Student: How does a small helical protein grip a surface that mixes greasy strand side chains, exposed backbone and charged loops? The target is nitrate reductase from Mycobacteriaceae, possibly just one domain of it, and the design is a 91-residue minibinder.

Target: MRGFVNPGGAASASTAPRPDPGHVRTLKAVVAEVLRLDAEATVVVQQLACVEPGCPPVETVIGVLGTPRRTWKFARPTADISSAELQAHLTDYPEGHDHDHAD

Starting design: SKKKKNRKKALKLLKEFLEWSRDTLKKYGPELFKDIIEYAEERIKDADEFLKEDEEEGEEEIKELVKETFDYFKQYNITPDEEKIYKLLNN

Co-folded model of the target and the binder:
């Protein structure tokens, strides 16, 4: 099994605990409030664990579904993203990290 | 009927989740997440088949599709918005 060993004692992306549901709910509420999403908008929080060598640590991807889709990526576990940090980030990047390099 | 409309809405939300997950995983690691991407593509096809039939395809089969799909993604720490979808399926 690849990438699940954590030899430095640092938290490995492959072993990050599942985020607390209450915290996820709070982050989703921040997204909806800052971006003024209506009640039908769907927010998804994905904590991605990469098990391959050379991959970054655990990442969190937050998405607003619909048209257009908007996506933000954080190189941290979901638990490490505070509401204040998310609010500031969404304010700076209201259309997402979907970046001009999608070309 | 209201139940049929709710089932259609639930299937559309499931499909939207699957498409977003597939596209996100393809963007960040198409080879790394190949199995999850293929799973999502097959479940998108399943959801589309239920949407085409539109009639009496079996409420239980749709519930099973949703549950199996969400159980699969949860083992990979992908947190779906399952409460909204289950409320639709149970009404």
């Amino acid at each position: 099994m690849r990438g699940f060993v954590n030899p430095g004692g640092a938290a490995s992306a492959s072993t990050a605990p599942r985020p607390d549901p209450g915290h996820v709910r709070t982050l989703k509420a921040v997204v909806a409030e800052v971006l003024r999403l209506d009640a039908e908008a769907t927010v998804v929080v994905q904590q991605l664990a990469c098990v391959e060598p050379g991959c970054p640590p655990v990442e969190t991807v937050i998405g607003v579904l619909g048209t257009p889709r908007r996506t933000w990526k954080f190189a941290r576990p979901t638990a490490d993203i505070s509401s204040a940090e998310l609010q500031a980030h969404l304010t700076d990047y209201p259309e997402g990290h979907d970046h001009d390099h999608a070309d | 009927s209201k139940k049929k409309k709710n089932r259609k809405k639930a299937l559309k939300l499931l499909k939207e989740f699957l498409e977003w997950s597939r596209d996100t995983l393809k963007k960040y690691g198409p080879e790394l997440f190949k199995d999850i991407i293929e799973y999502a593509e097959e479940r998108i096809k399943d959801a589309d088949e239920f949407l085409k039939e539109d009639e009496e395809e079996g409420e239980e089969e749709i519930k099973e599709l949703v549950k199996e799909t969400f159980d699969y993604f949860k083992q990979y720490n992908i947190t779906p918005d399952e409460e909204k979808i289950y409320k639709l399926l149970n009404n």

Tutor: It has to cover nonpolar surface while finding partners for the polar groups it buries. Every structure and outcome here is computed, and none comes from an assay.

Student: Each mutant builds on the best so far, the working design. What about p.Ser21Lys with p.Leu25Ile, in the binder's first helix?

Tutor: Ser21 hydrogen-bonds to target Gln46, and Leu25 grazes target Leu48. The mutant is a poorer predicted binder, with no reliable placement on the target. A long, charged lysine may not fit where serine does, though isoleucine could share the blame.

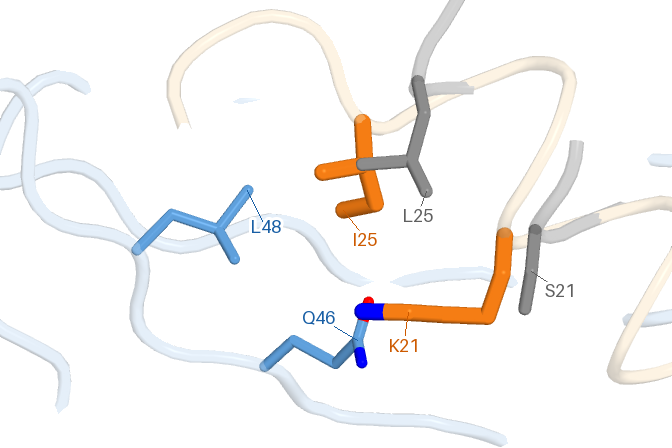
Binder replacements p.Ser21Lys and p.Leu25Ile beside target Gln46 and Leu48, with old side chains gray, new ones orange and target residues blue. The close-ups each come from a single predicted structure, whose polar contacts are dashed; only those that persist from model to model count as bonds in the text.

Student: And p.Leu25Val, p.Tyr28Asp and p.Lys74Phe?

Tutor: Besides Leu25's light contact, Tyr28 rests on target Leu48 and Val61, while Lys74 has no regular partner. These are predicted to destabilize the complex, and the binding arrangement becomes uncertain. Aspartate probably makes a poor cover for that nonpolar patch.

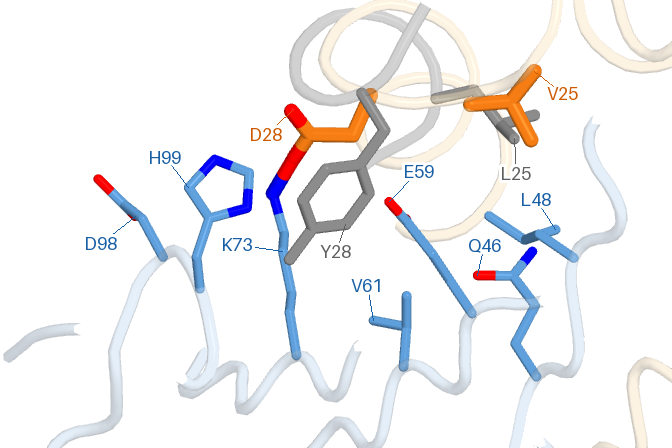
Replacements p.Tyr28Asp and p.Leu25Val near target Leu48, Glu59 and Val61.

Student: What comes of p.Lys9Arg, p.Phe17Lys and p.Lys84Ala?

Tutor: Lys9 brushes target Glu40, Phe17 lies against target Val44, and Lys84, in the fourth helix, hydrogen-bonds to the backbone of target Ala41. This is a poorer predicted binder, again without a dependable pose. Placing charge beside valine and removing a hydrogen-bond donor are both plausible costs.

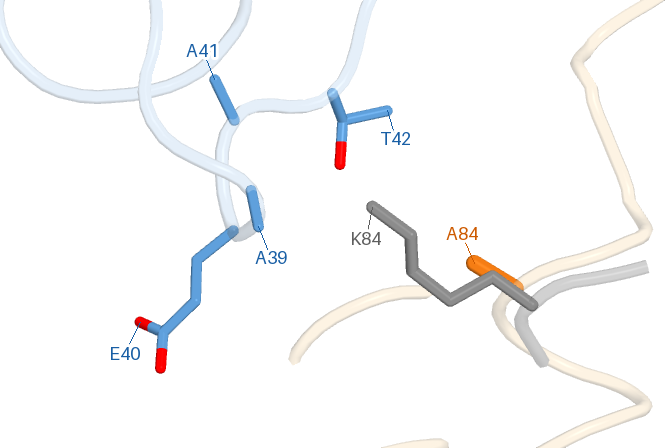
Replacement p.Lys84Ala, overlaid on the earlier design's pose, beside target Ala39 through Thr42.

Student: How about p.Trp20Phe and p.Phe50Leu?

Tutor: Trp20 spreads across target Val44, Gln46, Val61, Ile62, Gly63, Leu65 and Arg69, and hydrogen-bonds to target Thr71. Phe50, in the second helix, makes no lasting contact. The pair is predicted to stabilize the complex greatly and becomes the working design.

Phe20 covers much the same patch without the hydrogen bond. The binder shifts, letting its Thr24 bond to target Gln46 and its Tyr28 to the backbone of target Pro56. The smaller ring may seat the helix better, but Leu50 could contribute indirectly.

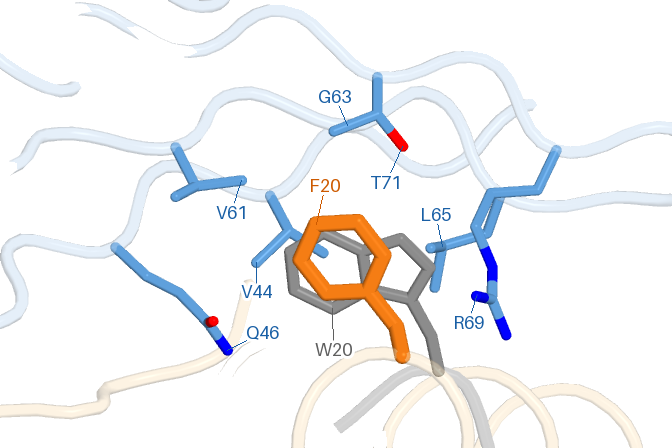
Replacement p.Trp20Phe over target Val44, Val61, Gly63, Leu65 and Arg69.

Student: Then p.Leu13Ile and p.Tyr76Ile?

Tutor: Leu13 skims target Thr42, and Tyr76, in the third helix, leans on target Gly9. Together the replacements give a poorer predicted binder. Ile13 still skims Thr42, while Ile76 only grazes target Gln47, and binder Tyr28 leaves target Pro56. Beta-branched isoleucines may suit these helices less well.

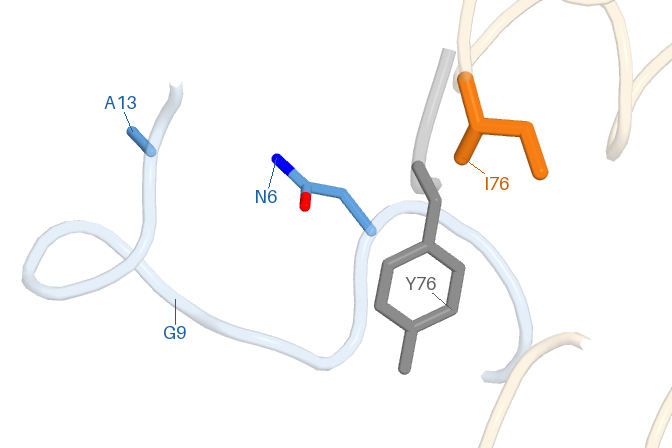
Replacement p.Tyr76Ile near target Asn6, Gly9 and Ala13.

Student: What do p.Pro30Gly and p.Phe33Lys do?

Tutor: Pro30 sits in a binder loop without a steady partner, and Phe33, in the second helix, touches target Cys50. The prediction is a strongly destabilized complex. Lys33 reaches the backbone of target Ala49 and Gly30 brushes target Glu52, but binder Thr24 and Tyr28 lose their hydrogen bonds. Trading rigid proline for glycine may loosen the turn.

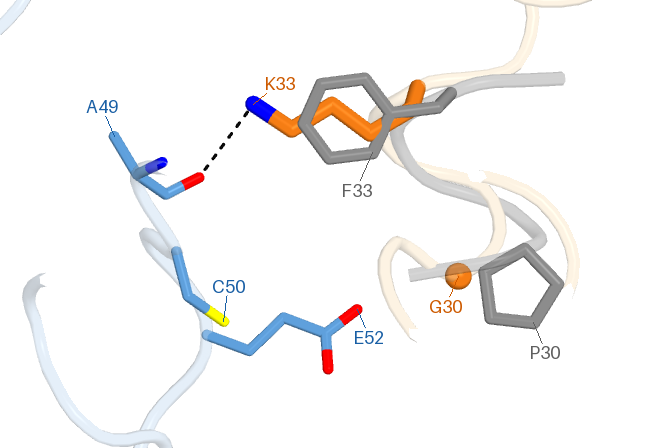
Replacements p.Phe33Lys and p.Pro30Gly near target Ala49, Cys50 and Glu52.

Student: Where do p.Phe17Met and p.Ile36Glu lead?

Tutor: Phe17 now only grazes target Val44, Gln46 and Leu65, and Ile36 has no stable contact. The result is a better predicted binder, so both carry forward. Met17 lightly touches target Thr42, Val44 and Leu65, while Glu36 remains unengaged. The pose moves, bringing binder Phe20 against target Thr71 and binder Thr24 against target Gln46 and Leu48. Flexible, nonpolar methionine may permit that settling.

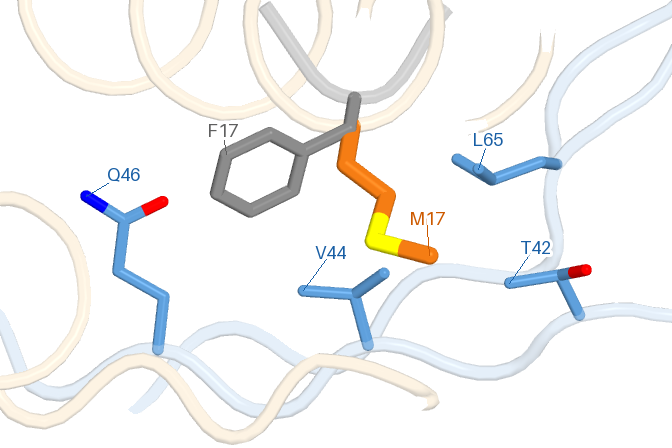
Replacement p.Phe17Met beside target Thr42, Val44, Gln46 and Leu65.

Student: Consider p.Phe20Tyr, p.Asp23Asn and p.Leu25Phe.

Tutor: Phe20 covers the patch around target Val44 and Gly63, Asp23 forms a salt bridge with target Arg69, and Leu25 brushes target Gln46 and Leu48. This mutant is a much poorer predicted binder, with no trustworthy pose. A buried hydroxyl, a lost charge pair or extra bulk could each be responsible.

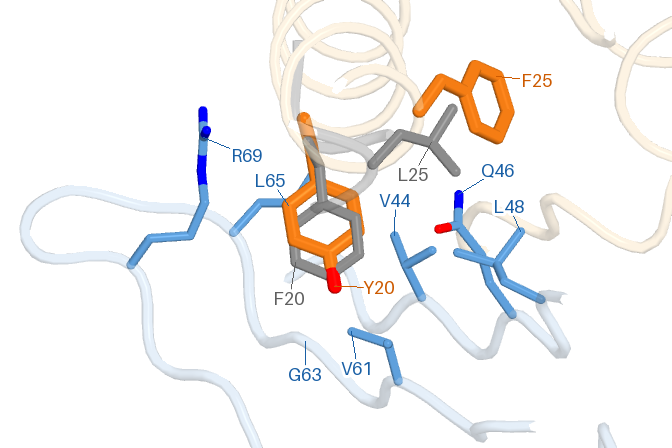
Replacements p.Phe20Tyr and p.Leu25Phe near target Val44, Leu48, Gly63 and Arg69.

Student: And p.Phe20Glu, p.Leu25Ile and p.Asn77Ser?

Tutor: Phe20 and Leu25 sit as before, and Asn77, in the loop after the third helix, contacts target Arg18, Pro19 and Gln47. The set is predicted to destabilize the complex severely, and no convincing placement emerges. Burying glutamate against nonpolar strand residues is the likeliest problem.

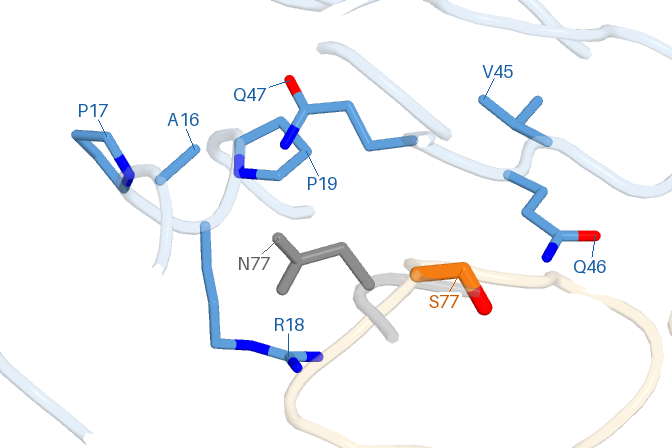
Replacement p.Asn77Ser, overlaid on the earlier design's pose, near target Arg18, Pro19 and Gln47.

Student: What about p.Ile44Val with p.Asn77Asp?

Tutor: Asn77 has those same neighbors, and Ile44, in the second helix, has no consistent target contact. Predicted binding is about unchanged, so the working design stays. Asp77 keeps the neighbors and adds a backbone hydrogen bond with target Gln47, while Val44 stays clear of the target. Both swaps are probably too conservative to matter much.

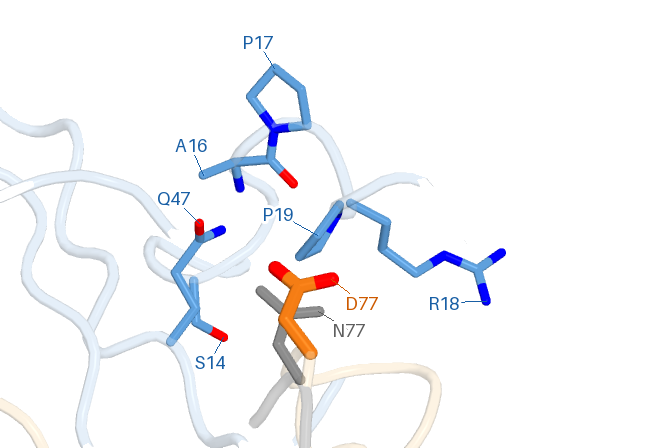
Replacement p.Asn77Asp beside target Arg18, Pro19 and Gln47.

Student: How do p.Phe73Tyr, p.Tyr76Phe and p.Lys84Arg fare?

Tutor: Phe73 grazes target Arg18, Tyr76 grazes target Gln46 and Gln47, and Lys84 bonds to the target backbone at Ala39, Glu40 and Ala41. The mutant is neither a better nor a poorer predicted binder, and is set aside. The pose shifts and both rings lose their light contacts, but Arg84 still bonds to Ala39 and Glu40. Either basic side chain seems able to serve those carbonyls.

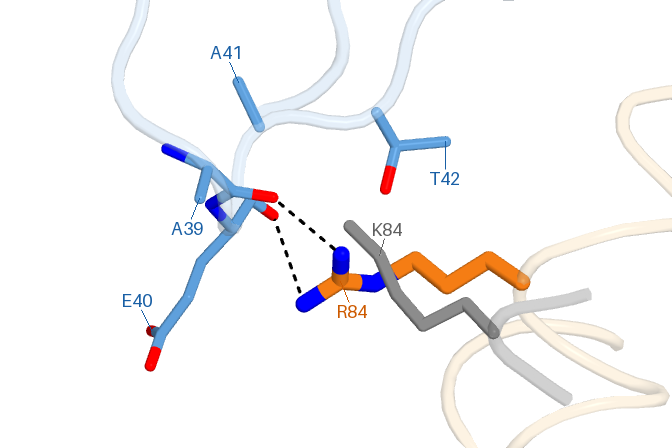
Replacement p.Lys84Arg beside target Ala39, Glu40 and Ala41.

Student: Suppose we take p.Glu16Ile, p.Glu19Trp and p.Phe20Tyr.

Tutor: Glu16 and Glu19 flank Phe20's patch, lightly touching target Leu65 and Arg69 respectively. A far poorer predicted binder results, and its position is unresolved. Tyrosine at 20 again accompanies a large loss, suggesting its hydroxyl fits badly, although removing acids near the arginine may also hurt.

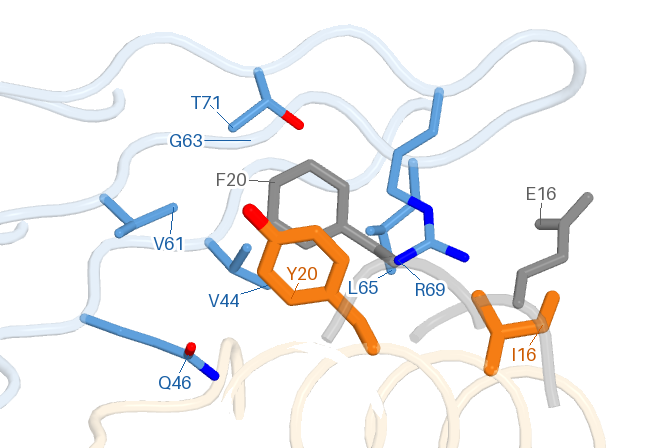
Replacements p.Phe20Tyr and p.Glu16Ile near target Val44, Gly63, Leu65 and Arg69.

Student: And p.Phe20Ile with p.Tyr28Gln?

Tutor: Phe20 spans target Val44, Gly63, Leu65, Arg69 and Thr71, while Tyr28 lies on target Leu48, Val61 and Lys73. These replacements are predicted to destabilize the complex substantially. In a shifted pose, Ile20 reaches only target Val61 and Arg69, and Gln28 touches target Cys50 and hydrogen-bonds to target Glu59. The new bonding apparently cannot make up for the missing rings.

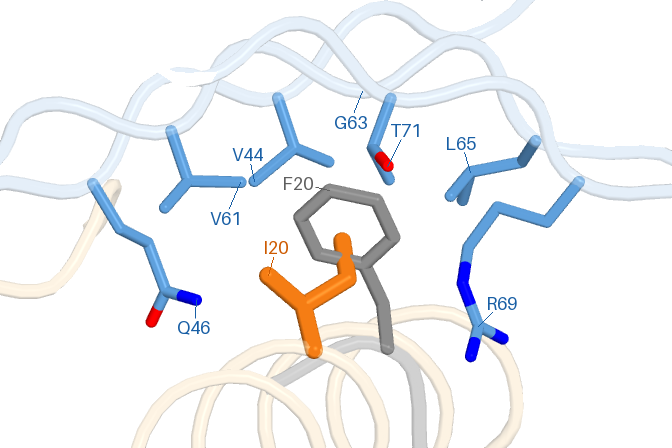
Replacement p.Phe20Ile over target Val44, Val61, Gly63 and Arg69.

Student: What happens with p.Thr24Asn, p.Glu68His and p.Asn77Gly?

Tutor: Thr24 nestles against target Gln46, Leu48 and Val61, Glu68 in the third helix has no steady partner, and Asn77 meets target Arg18, Pro19 and Gln47. The trio is predicted to stabilize the complex and is carried forward.

Asn24 hydrogen-bonds to Gln46 while keeping the nonpolar contacts, His68 lies against target Phe4, and Gly77 pairs backbone to backbone with Gln47. Binder Tyr28 also bonds to the backbone of target Cys50. Asp77 made the same backbone pairing without a gain, so that bond alone probably isn't the explanation.

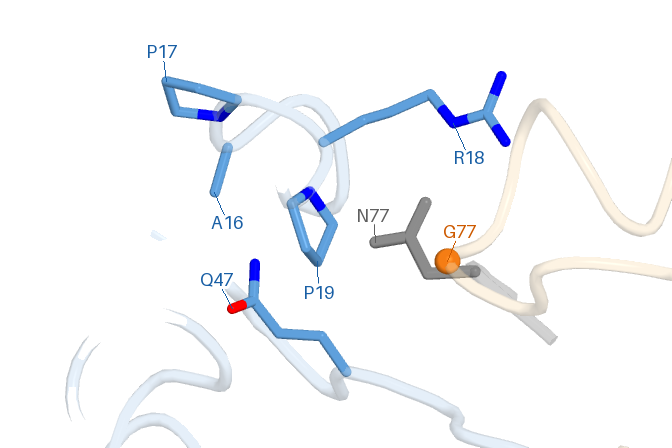
Replacement p.Asn77Gly beside target Arg18, Pro19 and Gln47.

Student: Now p.Phe33Lys, p.Thr79Asp and p.Pro80Gly?

Tutor: Phe33 currently touches target Ala11 and Ser14. Thr79, in the loop, contacts target Val24, pairs with the backbone of target Val45, and accepts a backbone hydrogen bond from target Lys28. Pro80 has no regular partner. This is a better predicted binder and the new working design.

Asp79 keeps those contacts and adds a salt bridge to target Lys28, which Gly80's backbone also engages. Lys33 bonds to the backbone of target Ala49. The charge pair is an appealing explanation, though not isolated. Lys33's presence here also suggests that the earlier loss owed more to Gly30 or the different background.

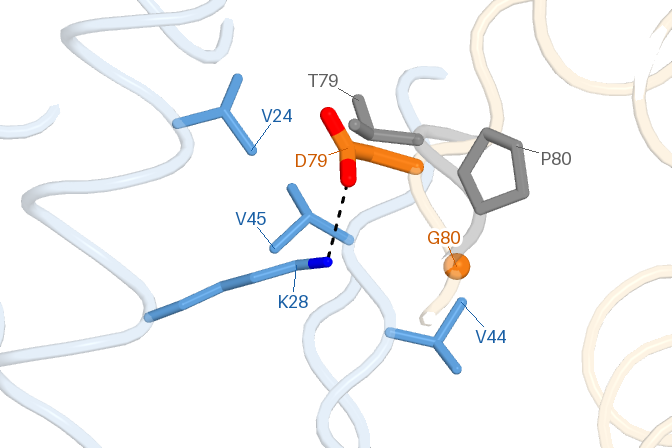
Replacements p.Thr79Asp and p.Pro80Gly near target Val24, Lys28 and Val45.

Student: How about p.Lys27Gln, p.Glu36Asp and p.Glu61Lys?

Tutor: Lys27 forms a salt bridge with target Asp98, and neither glutamate has a lasting contact. The complex is predicted to be about as stable as before, so these are not kept. Gln27 bonds to target Lys73 instead, Asp36 brushes target Pro7 and Ser12, and Lys61 stays free. That salt bridge seems replaceable.

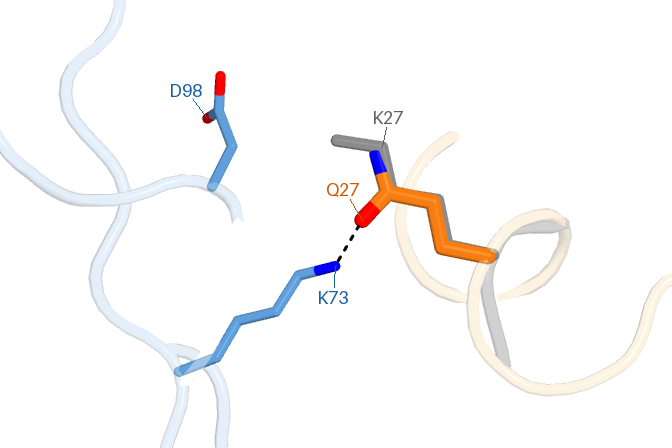
Replacement p.Lys27Gln near target Lys73 and Asp98.

Student: And p.Glu61Ile with p.His68Leu?

Tutor: Glu61, in the third helix, is unengaged, while His68 rests on target Phe4. The pair makes a much poorer predicted binder. Ile61 just reaches target Met1, Leu68 only grazes Phe4, and binder Asp79 loses its packing against target Lys28. Histidine's flat ring may suit phenylalanine better, but the contacts don't fully explain so large a drop.

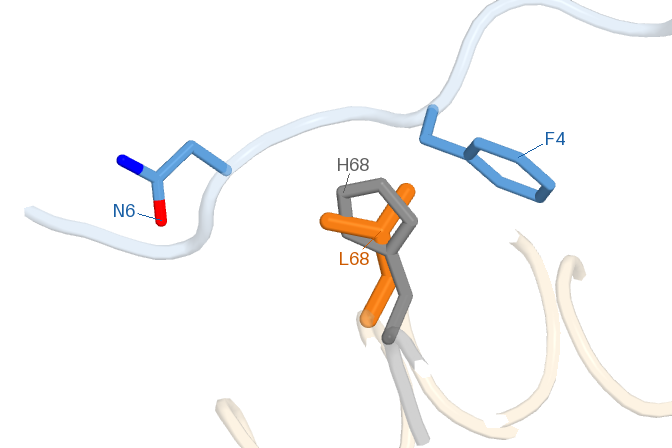
Replacement p.His68Leu beside target Phe4 and Asn6.

Student: What of p.Glu64Leu, p.Lys74Gly and p.Lys84Asn?

Tutor: Glu64 skims target Met1 and Phe4, Lys74's backbone bonds to target Arg18, and Lys84 bonds to the backbone of target Ala39. They are predicted to destabilize the complex sharply. Leu64 gains packing on Phe4, but Gly74 merely brushes Arg18 and Asn84 loses contact. Glycine may weaken the third helix, and asparagine is probably too short.

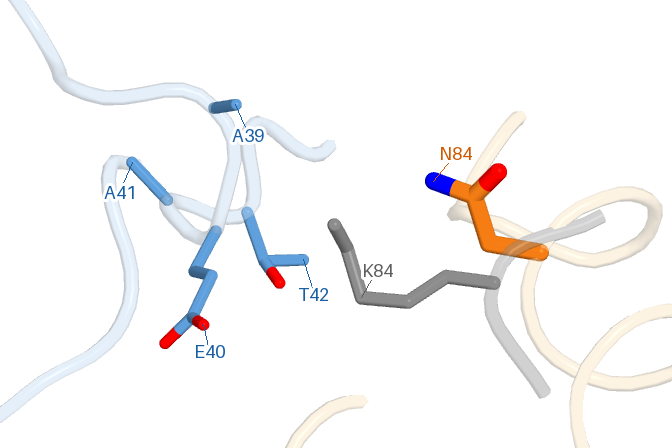
Replacement p.Lys84Asn near target Ala39 through Thr42.

Student: Which design comes out best overall?

Tutor: The working design completed by p.Phe33Lys, p.Thr79Asp and p.Pro80Gly. It is a far better predicted binder than the start, with a confidently modelled interface.

Final design: SKKKKNRKKALKLLKEMLEFSRDNLKKYGPELKKDEIEYAEERIKDADELLKEDEEEGEEEIKELVKHTFDYFKQYGIDGDEEKIYKLLNN

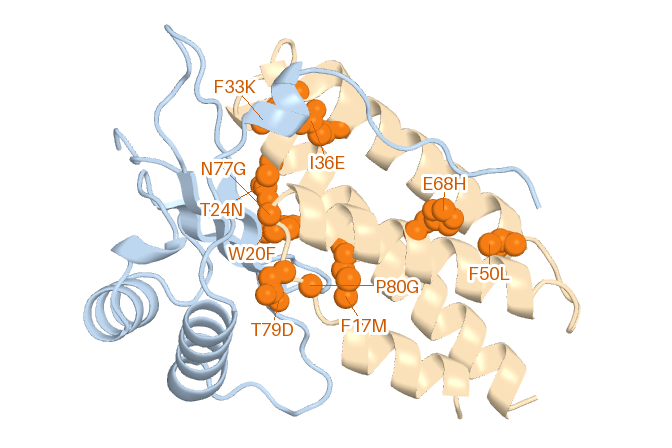
The whole final complex, with the target pale blue, the binder pale orange and side chains that differ from the start as orange spheres.

Student: So what does this target want from a binder?

Tutor: The predictions favor a first helix that lays phenylalanine at 20 over target Val44, Val61, Gly63 and Leu65, with leucine at 25 and tyrosine at 28 covering target Leu48. Between them, small polar residues at 21 and 24 bond to target Gln46, while Asp23 pairs with target Arg69.

They also favor a binder loop whose backbone at 77 and 79 pairs with target Gln47 and Val45, with aspartate at 79 facing target Lys28. Histidine at 68 suits target Phe4, and a long basic residue at 84 reaches the target backbone around Ala39.

They disfavor charged, hydroxyl-bearing or beta-branched replacements at 20, removing the ring at 28, lysine at 17 or 21, and shortening 84. Because every mutant combines replacements, each preference remains an inference.